# Fitting a minibinder to a helical face of a CBS domain protein

A surface that mixes oily side chains with charged ones sets a binder two tasks: it must cover the hydrophobic patch, and it must accommodate the charges, which are costly to bury without a partner. This site on a CBS domain-containing protein from Alteromonadaceae posed that problem, with leucine, phenylalanine and valine alongside arginines, glutamates and serines. Every structure and outcome described here came from computational prediction, and none was measured.

Target sequence: MRVGDICEKRFIYASQSESLLNVAKLMRTQHVGSVIIIDGTDGKIKPVGIITDRDLVVEVLAANIDAATLTALDIVSSDLVSISESEELRDALNHLRYFGVRRAPVVDHEGHLVGIFSIDDSLPILSEEFSEIVKLMSNELSNEINQRGDSYDYEQD

Starting minibinder, 63 residues: HIKTRAERVAEATELHLAMYAEYEKTTISIEELMIQMAQAAKDRGFTPDQTIAAFEQTLKIVH

Backbone model:
């Protein structure tokens, strides 16, 4: 399963020159908790960061700073975590966990934004994969019993 | 007293939640965790149905 096939394609983005007040307004009007920040300088949509509602609470509101005086560039970290659209689902989840982020922009081979990937996008797929693991373990026990000719008193209850 | 399906699922969910808490302290992959959860439930006599339902509940809780 490739991340490009399952990521959210309806992502909300803003230019890195956008004020944090307008980023917050975008979150409100679009009903999202995060906004992808793009370079926006060459007509290509390349992510340079993500700003979350928590970032705005911690870095602006709690610091008593006027959000209209800051731009997205002022807040974004230089260490963007991004995921290739060709990355396998489980590797991408391990990527998110390793860097301690709940979501990341998904990019094509040129680094252009394709979507956003979060843990929530994986939940139905993880549930199905877990079901297959459980069924496989049941079949392996049955196969061992049948092939070896030895039996255990195996009771289901 | 015979335990209901819901009671057995709740027990398996508690098992999986404890394993998830330990997983957060380690570097194992999510795939390795799922294998360990399935094996732990099987070892304790939970049925496949109970095990699958418990995992789904665990995902709802930890998310």
């Amino acid at each position: 399963m490739r991340v490009g096939d399952i990521c959210e394609k309806r992502f909300i983005y803003a230019s890195q020159s956008e004020s944090l007040l307008n980023v917050a307004k975008l979150m409100r009007t679009q009903h999202v908790g995060s906004v992808i920040i793009i370079d926006g300088t060459d007509g290509k949509i390349k992510p340079v960061g993500i700003i979350t509602d928590r970032d705005l609470v911690v870095e602006v509101l709690a610091a008593n700073i006027d959000a209209a005086t800051l731009t997205a560039l002022d807040i974004v970290s230089s260490d963007l975590v991004s995921i290739s659209e060709s990355e396998e689902l489980r590797d991408a989840l391990n990527h998110l966990r390793y860097f301690g982020v709940r979501r990341a922009p998904v990019v094509d081979h040129e680094g252009h934004l394709v979507g956003i990937f979060s843990i929530d996008d994986s939940l139905p797929i993880l549930s199905e994969e877990f079901s297959e693991i459980v069924k496989l373990m049941s079949n392996e026990l049955s196969n061992e019993i049948n092939q070896r000719g030895d039996s255990y008193d195996y009771e289901q209850d | 007293h015979i335990k209901t399906r819901a009671e057995r699922v709740a027990e398996a969910t508690e098992l999986h939640l404890a394993m998830y808490a330990e997983y957060e302290k380690t570097t194992i992959s999510i795939e390795e965790l799922m294998i360990q959860m399935a094996q732990a439930a099987k070892d304790r006599g939970f049925t496949p149905d109970q095990t699958i339902a418990a995992f789904e509940q665990t995902l709802k809780i930890v998310h």

In the starting model, the binder gathered Met34, Met37 and Ala38 of helix 2 and Thr51 and Phe55 of helix 3 around the target's Phe130. Its Tyr23, in helix 1, and the following loop hydrogen-bonded to target Arg97, while its Glu31 formed a salt bridge with target Arg90. Each step mutated the baseline, meaning the best design up to that point.

## Step 1: T26S and H63F

T26S with H63F ranked better and became the baseline. The binder's terminal His63 had hydrogen-bonded to target Asp120 and touched Leu123. Phe63 instead nestled among target Leu93, Arg97, Ile119 and Leu123, with a backbone hydrogen bond to Arg102. The binder shifted, and its residues 23 and 26 transferred their backbone hydrogen bonds from target Arg97 to Arg90. A nonpolar ring plausibly suited that largely aliphatic patch, although the two mutations were not separated.

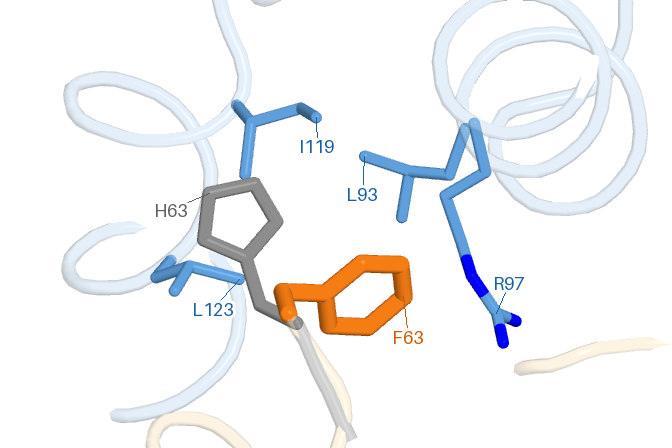
H63F with the old binder laid onto the new pose, showing the old side chain in gray, the new in orange, and target Leu93, Arg97, Ile119 and Leu123 in blue. Throughout, dashed lines are the polar contacts of just the one model drawn; some don't hold up in repeat predictions, and the text doesn't count them.

## Step 2: I52Q, F55N, E56K and F63A

Together, I52Q, F55N, E56K and F63A were predicted to be severely damaging. The variant could not be placed reliably on the target. Three hydrophobic binder side chains had been replaced at once, including Phe55, which had lain against target Leu126, Ser127 and Phe130, so probably too little nonpolar surface remained.

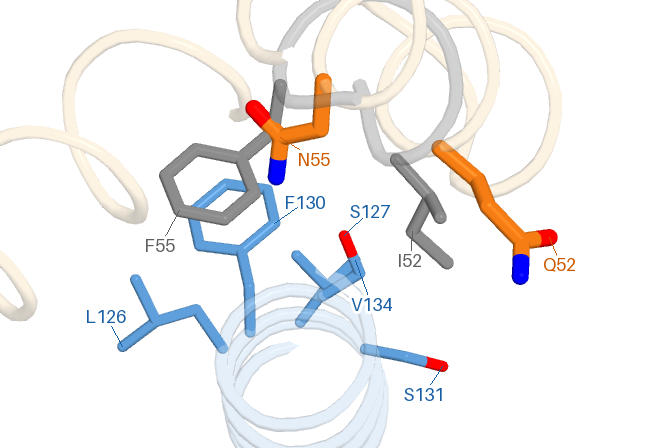
F55N and I52Q laid onto the baseline pose, beside target Leu126, Ser127, Phe130, Ser131 and Val134.

## Step 3: E31D and F55I

E31D with F55I ranked far worse. Of the ring's three target partners, the binder's Ile55 kept only Phe130. Its Asp31 left target Met1 for a salt bridge with Arg90 but stayed near the like charge of Glu129. The pose moved, and binder Tyr23 and Ser26 lost their backbone bonds to Arg90; the new salt bridge evidently did not compensate.

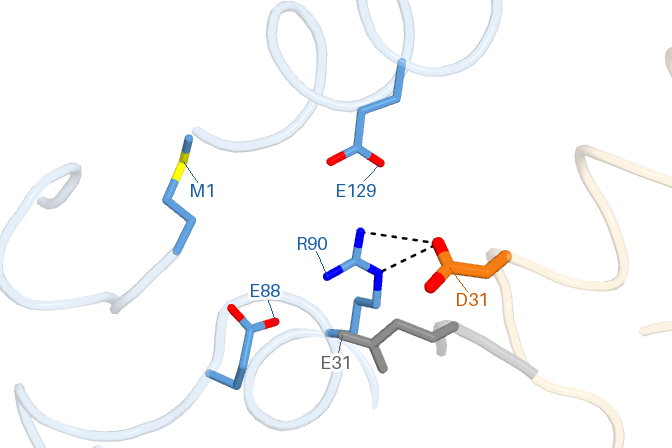
E31D among target Met1, Glu88, Arg90 and Glu129.

## Step 4: F55M and L59M

The pair F55M and L59M ranked worse. Binder Met59 kept the leucine's contacts and added target Ser127, but Met55 reached only Phe130, and binder residues 23 and 26 slid back toward target Arg97. Hydrophobicity alone seemed insufficient at position 55, where a flexible chain covered less than the flat ring.

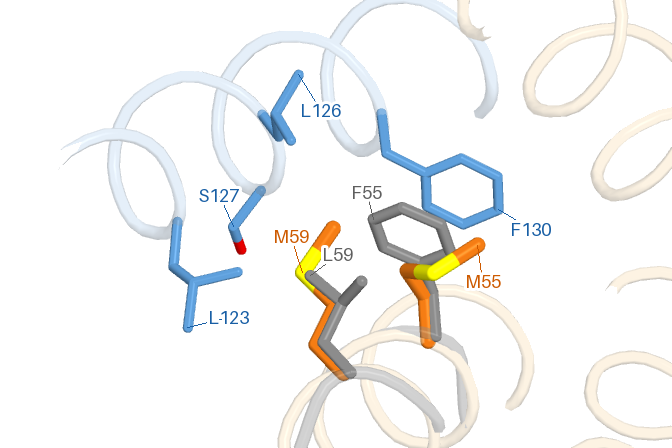
L59M and F55M near target Leu123, Leu126, Ser127 and Phe130, with the old binder laid onto the new pose.

## Step 5: Y23E and I52F

Combining Y23E and I52F was predicted to be very damaging. No trustworthy pose emerged. The binder's Tyr23 had both leaned on and hydrogen-bonded to target Arg90, a role glutamate may not fill despite its complementary charge. Alternatively, phenylalanine may have been too bulky where binder Ile52 met target Ser131 and Val134.

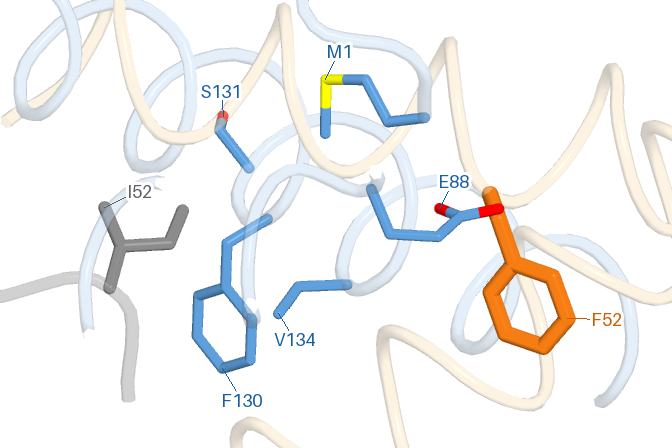
I52F laid onto the baseline pose, with target Phe130, Ser131 and Val134.

## Step 6: Y23N, E31L, I35V and E56R

The variant carrying Y23N, E31L, I35V and E56R ranked far worse. It too lacked a dependable pose. The binder's Tyr23 ring was gone again, and its contacts from Glu31 to target Met1 and from Ile35 to target Ile133 were also at risk, so no single mutation could be blamed.

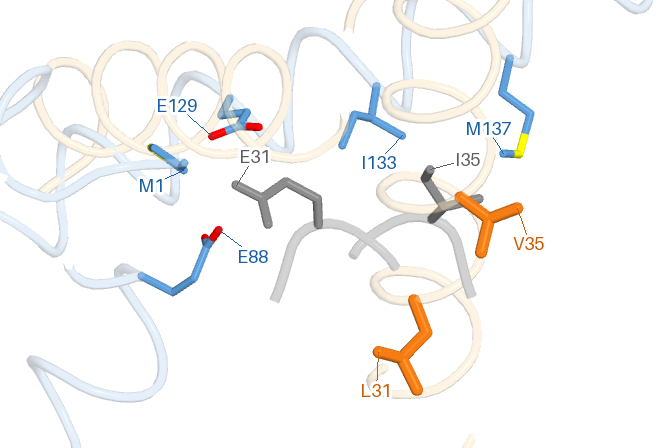
E31L and I35V laid onto the baseline pose, near target Met1, Glu88, Glu129, Ile133 and Met137.

## Step 7: Y20K and Y23G

Y20K with Y23G was predicted to be strongly damaging. The binder's placement was again uncertain. Glycine offered no side chain to target Arg90 and tends to destabilize helices, while lysine put a positive charge where binder Tyr20 had grazed target Arg97. Either could have contributed.

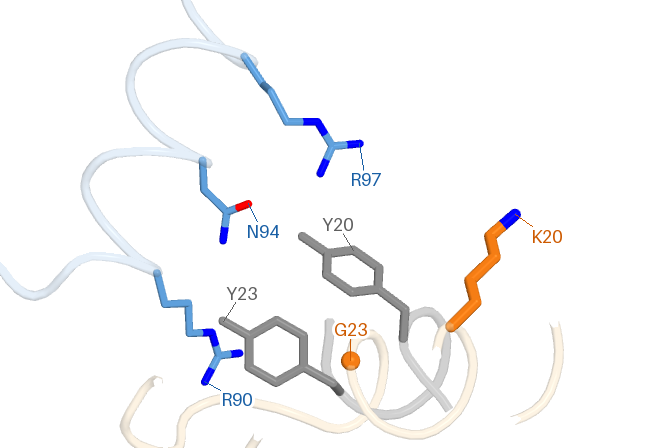
Y23G and Y20K laid onto the baseline pose, beside target Arg90, Asn94 and Arg97.

## Step 8: S26D and I52M

S26D and I52M were predicted to be tolerated, ranking about level with the baseline, and were not kept. Binder Asp26 preserved the backbone hydrogen bond to target Arg90, an interaction that need not depend on the side chain. Binder Met52 retained target Ser131 and Val134 and added Phe130, without evident benefit.

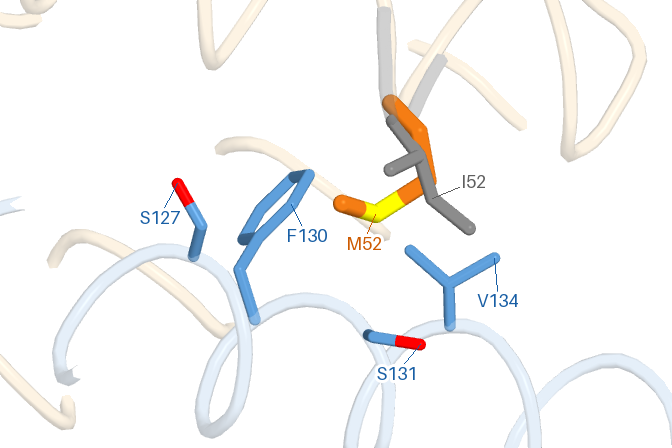
I52M beside target Ser127, Phe130, Ser131 and Val134.

## Step 9: A38N and Q39K

A38N with Q39K ranked about the same, leaving the baseline in place. Binder Asn38 stayed on target Phe130 and exchanged Met137 for Val134, while binder residues 39 and 42 also stopped resting on Met137. That end of the site appeared forgiving, though a new contact between binder Met34 and target Leu126 may have offset the losses.

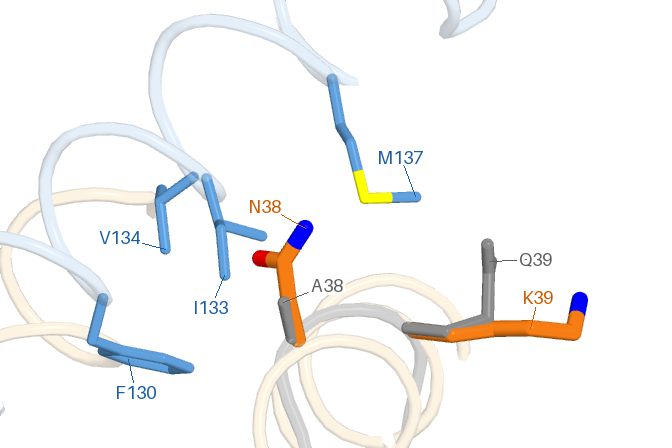
A38N and Q39K near target Phe130, Ile133, Val134 and Met137, with the old binder laid onto the new pose.

## Step 10: F55A and V62E

F55A plus V62E was predicted to be damaging. Like isoleucine and methionine before it, binder Ala55 touched target Phe130 but not Leu126 or Ser127, and the pose shifted at the expense of backbone bonds to Arg90. Binder Glu62 merely brushed target Arg102, apparently offering little in return.

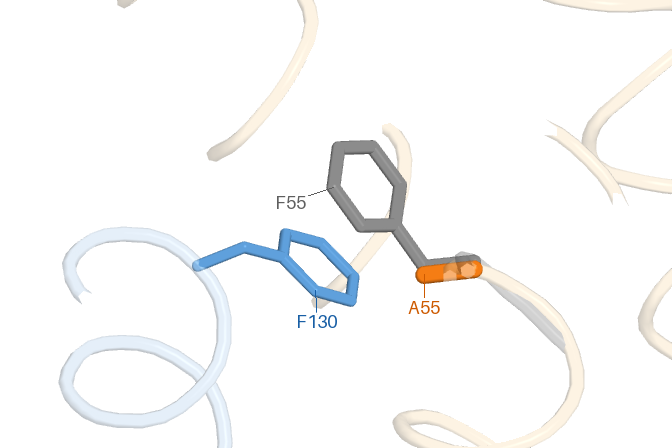
F55A against target Phe130, with the old binder laid onto the new pose.

## Step 11: Y23W and L59V

With Y23W and L59V, the design ranked worse. Binder Trp23 engaged target Arg97 in place of Arg90, and the shorter Val59 kept target Leu123 but lost Leu126. In the altered pose, binder Phe63 came away from target Leu93 and Arg97. Preserving aromatic and aliphatic character was apparently not enough when the sizes changed.

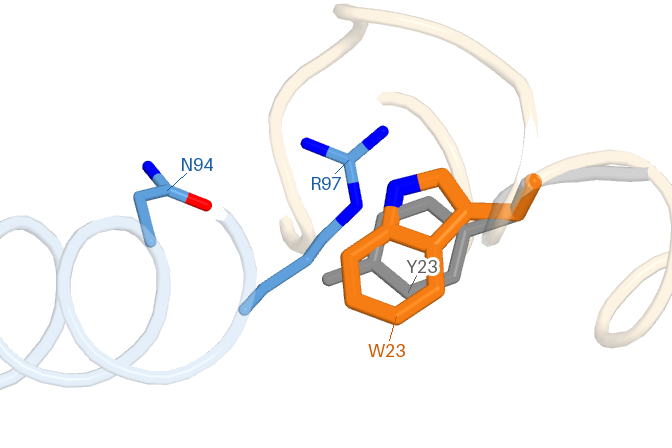
Y23W near target Asn94 and Arg97, with the old binder laid onto the new pose.

## Step 12: E31R, M37L, T51S and I52S

The set E31R, M37L, T51S and I52S was predicted to be advantageous and was carried forward. Binder Glu31 had sat near two target carboxylates, Glu88 and Glu129; Arg31 replaced that likely repulsion with a salt bridge to Glu129. On the binder's helix 3, Ser52 hydrogen-bonded to target Ser131 and Ser51 touched target Val134, while its Leu37 stayed on target Phe130. Better polar pairing was a reasonable explanation, though the four mutations shared the credit.

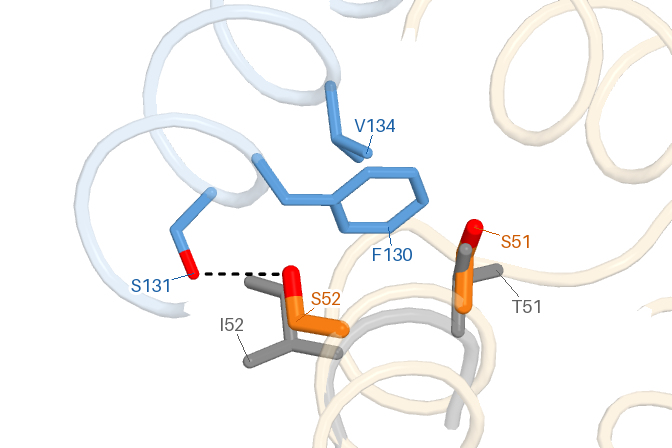
I52S and T51S beside target Phe130, Ser131 and Val134.

## Step 13: I28V and V62L

I28V and V62L ranked better and entered the baseline. Their own contacts hardly explained why: binder Val28 kept the backbone bond to target Arg90, and Leu62, like the valine, only skimmed target Arg97. Elsewhere, binder Tyr20 gained a hydrogen bond to target Asn94, and binder Ser29 and Ile30 met target Glu88 and Met1, respectively, suggesting a subtle resettling.

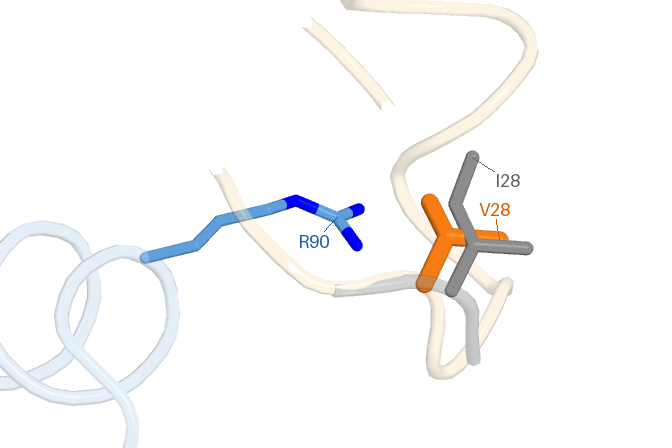
I28V beside target Arg90.

## Step 14: V28I and I61M

V28I with I61M was predicted to be tolerated, with no real change in rank, so the baseline stood. Binder residue 28 held its backbone bond to target Arg90, and residue 61 had no lasting target contact in either form. This hinted that Leu62 had mattered more than Val28 in the preceding gain.

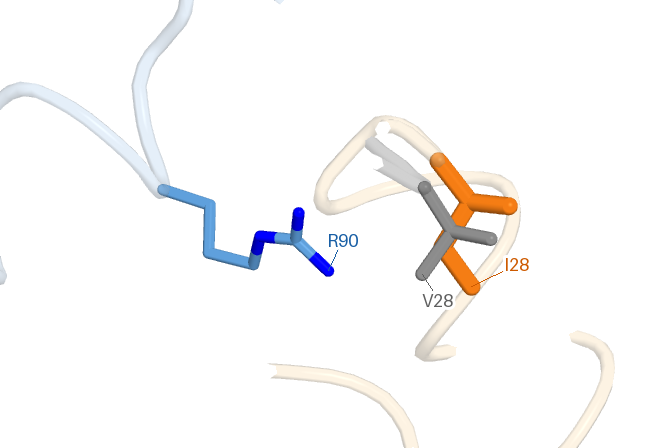
V28I next to target Arg90.

## Step 15: T13V and V28I

Paired with T13V, V28I ranked worse. Binder residue 13 stayed off the interface and residue 28 kept its backbone bond, while other contacts were both gained and lost, giving no clear cause. Since Ile28 had just been tolerated, suspicion fell on Val13, perhaps acting through the binder's own fold.

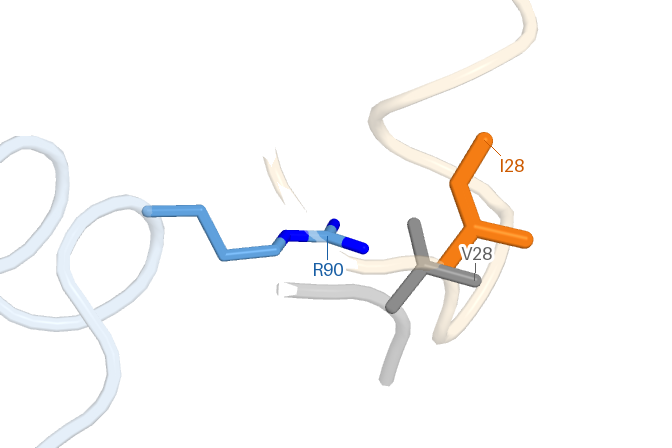
V28I shown with target Arg90.

## Step 16: V28I, I35E and D49E

V28I, I35E and D49E together were predicted to be damaging. The pattern of contacts did not change, and binder residue 49 remained without a stable partner. Its Glu35, however, now presented a charged side chain to target Ile133, plausibly a poorer match than one isoleucine against another.

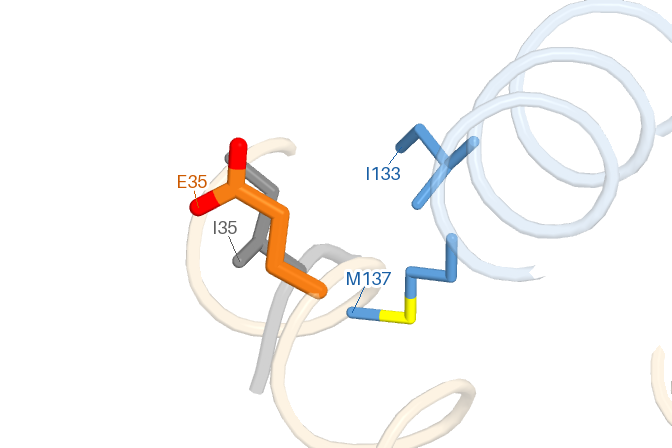
I35E beside target Ile133 and Met137.

## Step 17: I2P, V9E and E56R

The combination of I2P, V9E and E56R ranked better and became the baseline. Binder Arg56 settled against target Ser127, which the glutamate had scarcely reached. Binder Met19 took over from His16 on target Phe130, and Tyr23 replaced Tyr20 in hydrogen-bonding to target Asn94 while regaining its packing on Arg90. Binder Pro2 and Glu9 made no persistent target contacts, but an indirect contribution could not be excluded.

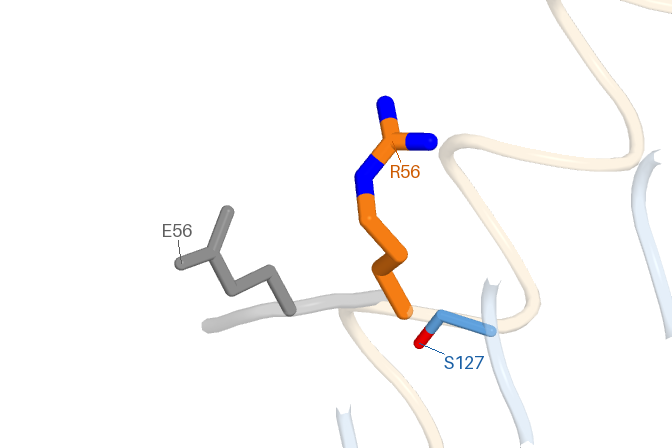
E56R against target Ser127.

## Step 18: R31E and F46Y

R31E with F46Y ranked far worse. Reversing the binder's charge removed the salt bridge to target Glu129 and placed a carboxylate near target Glu88. Although Glu31 found target Arg90 and Asn94, binder Tyr23 lost both, and the adjoining loop returned to target Arg97. Binder residue 46 stayed clear of the interface, making the charge reversal the likelier cause.

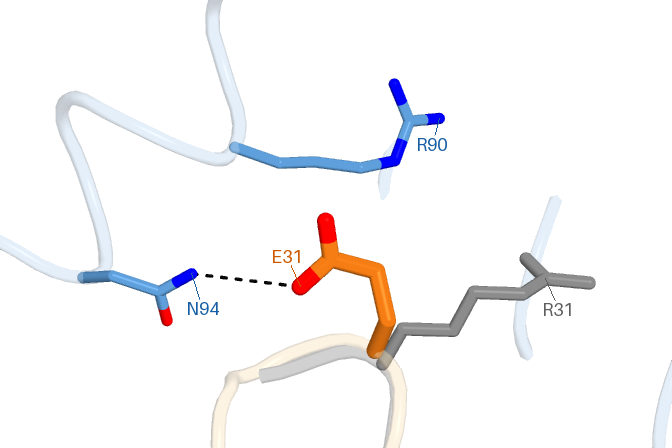
R31E near target Arg90 and Asn94, with the old binder laid onto the new pose.

## Step 19: Y20W and L62D

Y20W and L62D were predicted to be highly damaging. Binder Leu62 had by now acquired a backbone hydrogen bond to target Arg97, which Asp62 lost, and Trp20 gave up a glancing contact with the same arginine. Binder Ile30 also left target Met1. These changes seemed small for so large a drop; aspartate's poor helix propensity may have added to them.

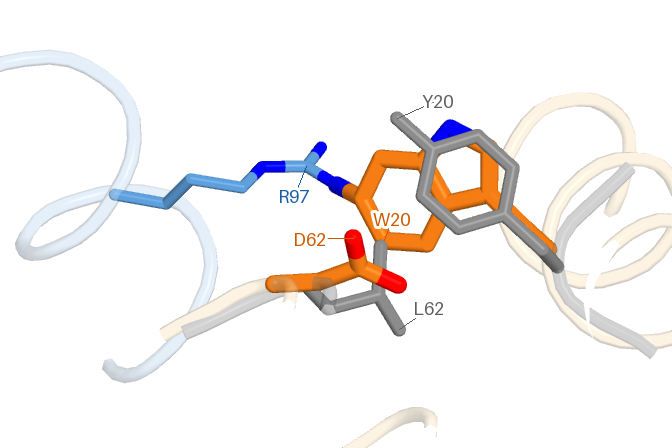
L62D and Y20W beside target Arg97.

## The final design

The best design was that of step 17, which ranked far better than the start and had a confidently predicted interface. It carried I2P, V9E, T26S, I28V, E31R, M37L, T51S, I52S, E56R, V62L and H63F.

Final sequence: HPKTRAEREAEATELHLAMYAEYEKSTVSIRELMIQLAQAAKDRGFTPDQSSAAFRQTLKILF

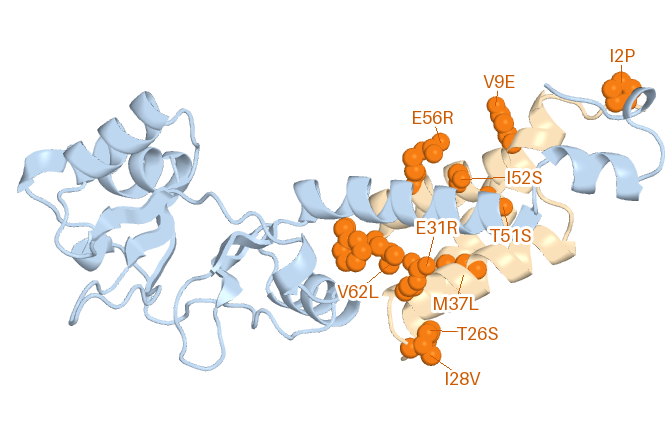
The final complex, with the target in pale blue, the binder in pale orange, and side chains that differ from the start as orange spheres.

## What this target wants from a binder

The predictions favored a well-fitted hydrophobic center. Binder Phe55 spanned target Leu126, Ser127 and Phe130, supported by the binder's Met34, Leu37 and Ala38. Binder Leu59 covered target Leu123 and Leu126, and binder Phe63 occupied the patch around target Leu93 and Ile119.

At the polar rim, they favored a binder with tyrosine at 23 against target Arg90 and Asn94, backbone hydrogen bonds from positions 26 and 28 to Arg90, and arginine at 31 opposite target Glu129. Binder Ser52 and Arg56, facing target Ser131 and Ser127, belonged to advantageous combinations, as did Leu62. Binder positions 26, 38 and 39 accepted other polar side chains.

The predictions disfavored every variant that replaced the binder's Phe55 or Tyr23, and those that introduced an acid at 31, 35 or 62. Because mutations always came in groups, these preferences remained inferences, best supported where different substitutions at one position pointed the same way.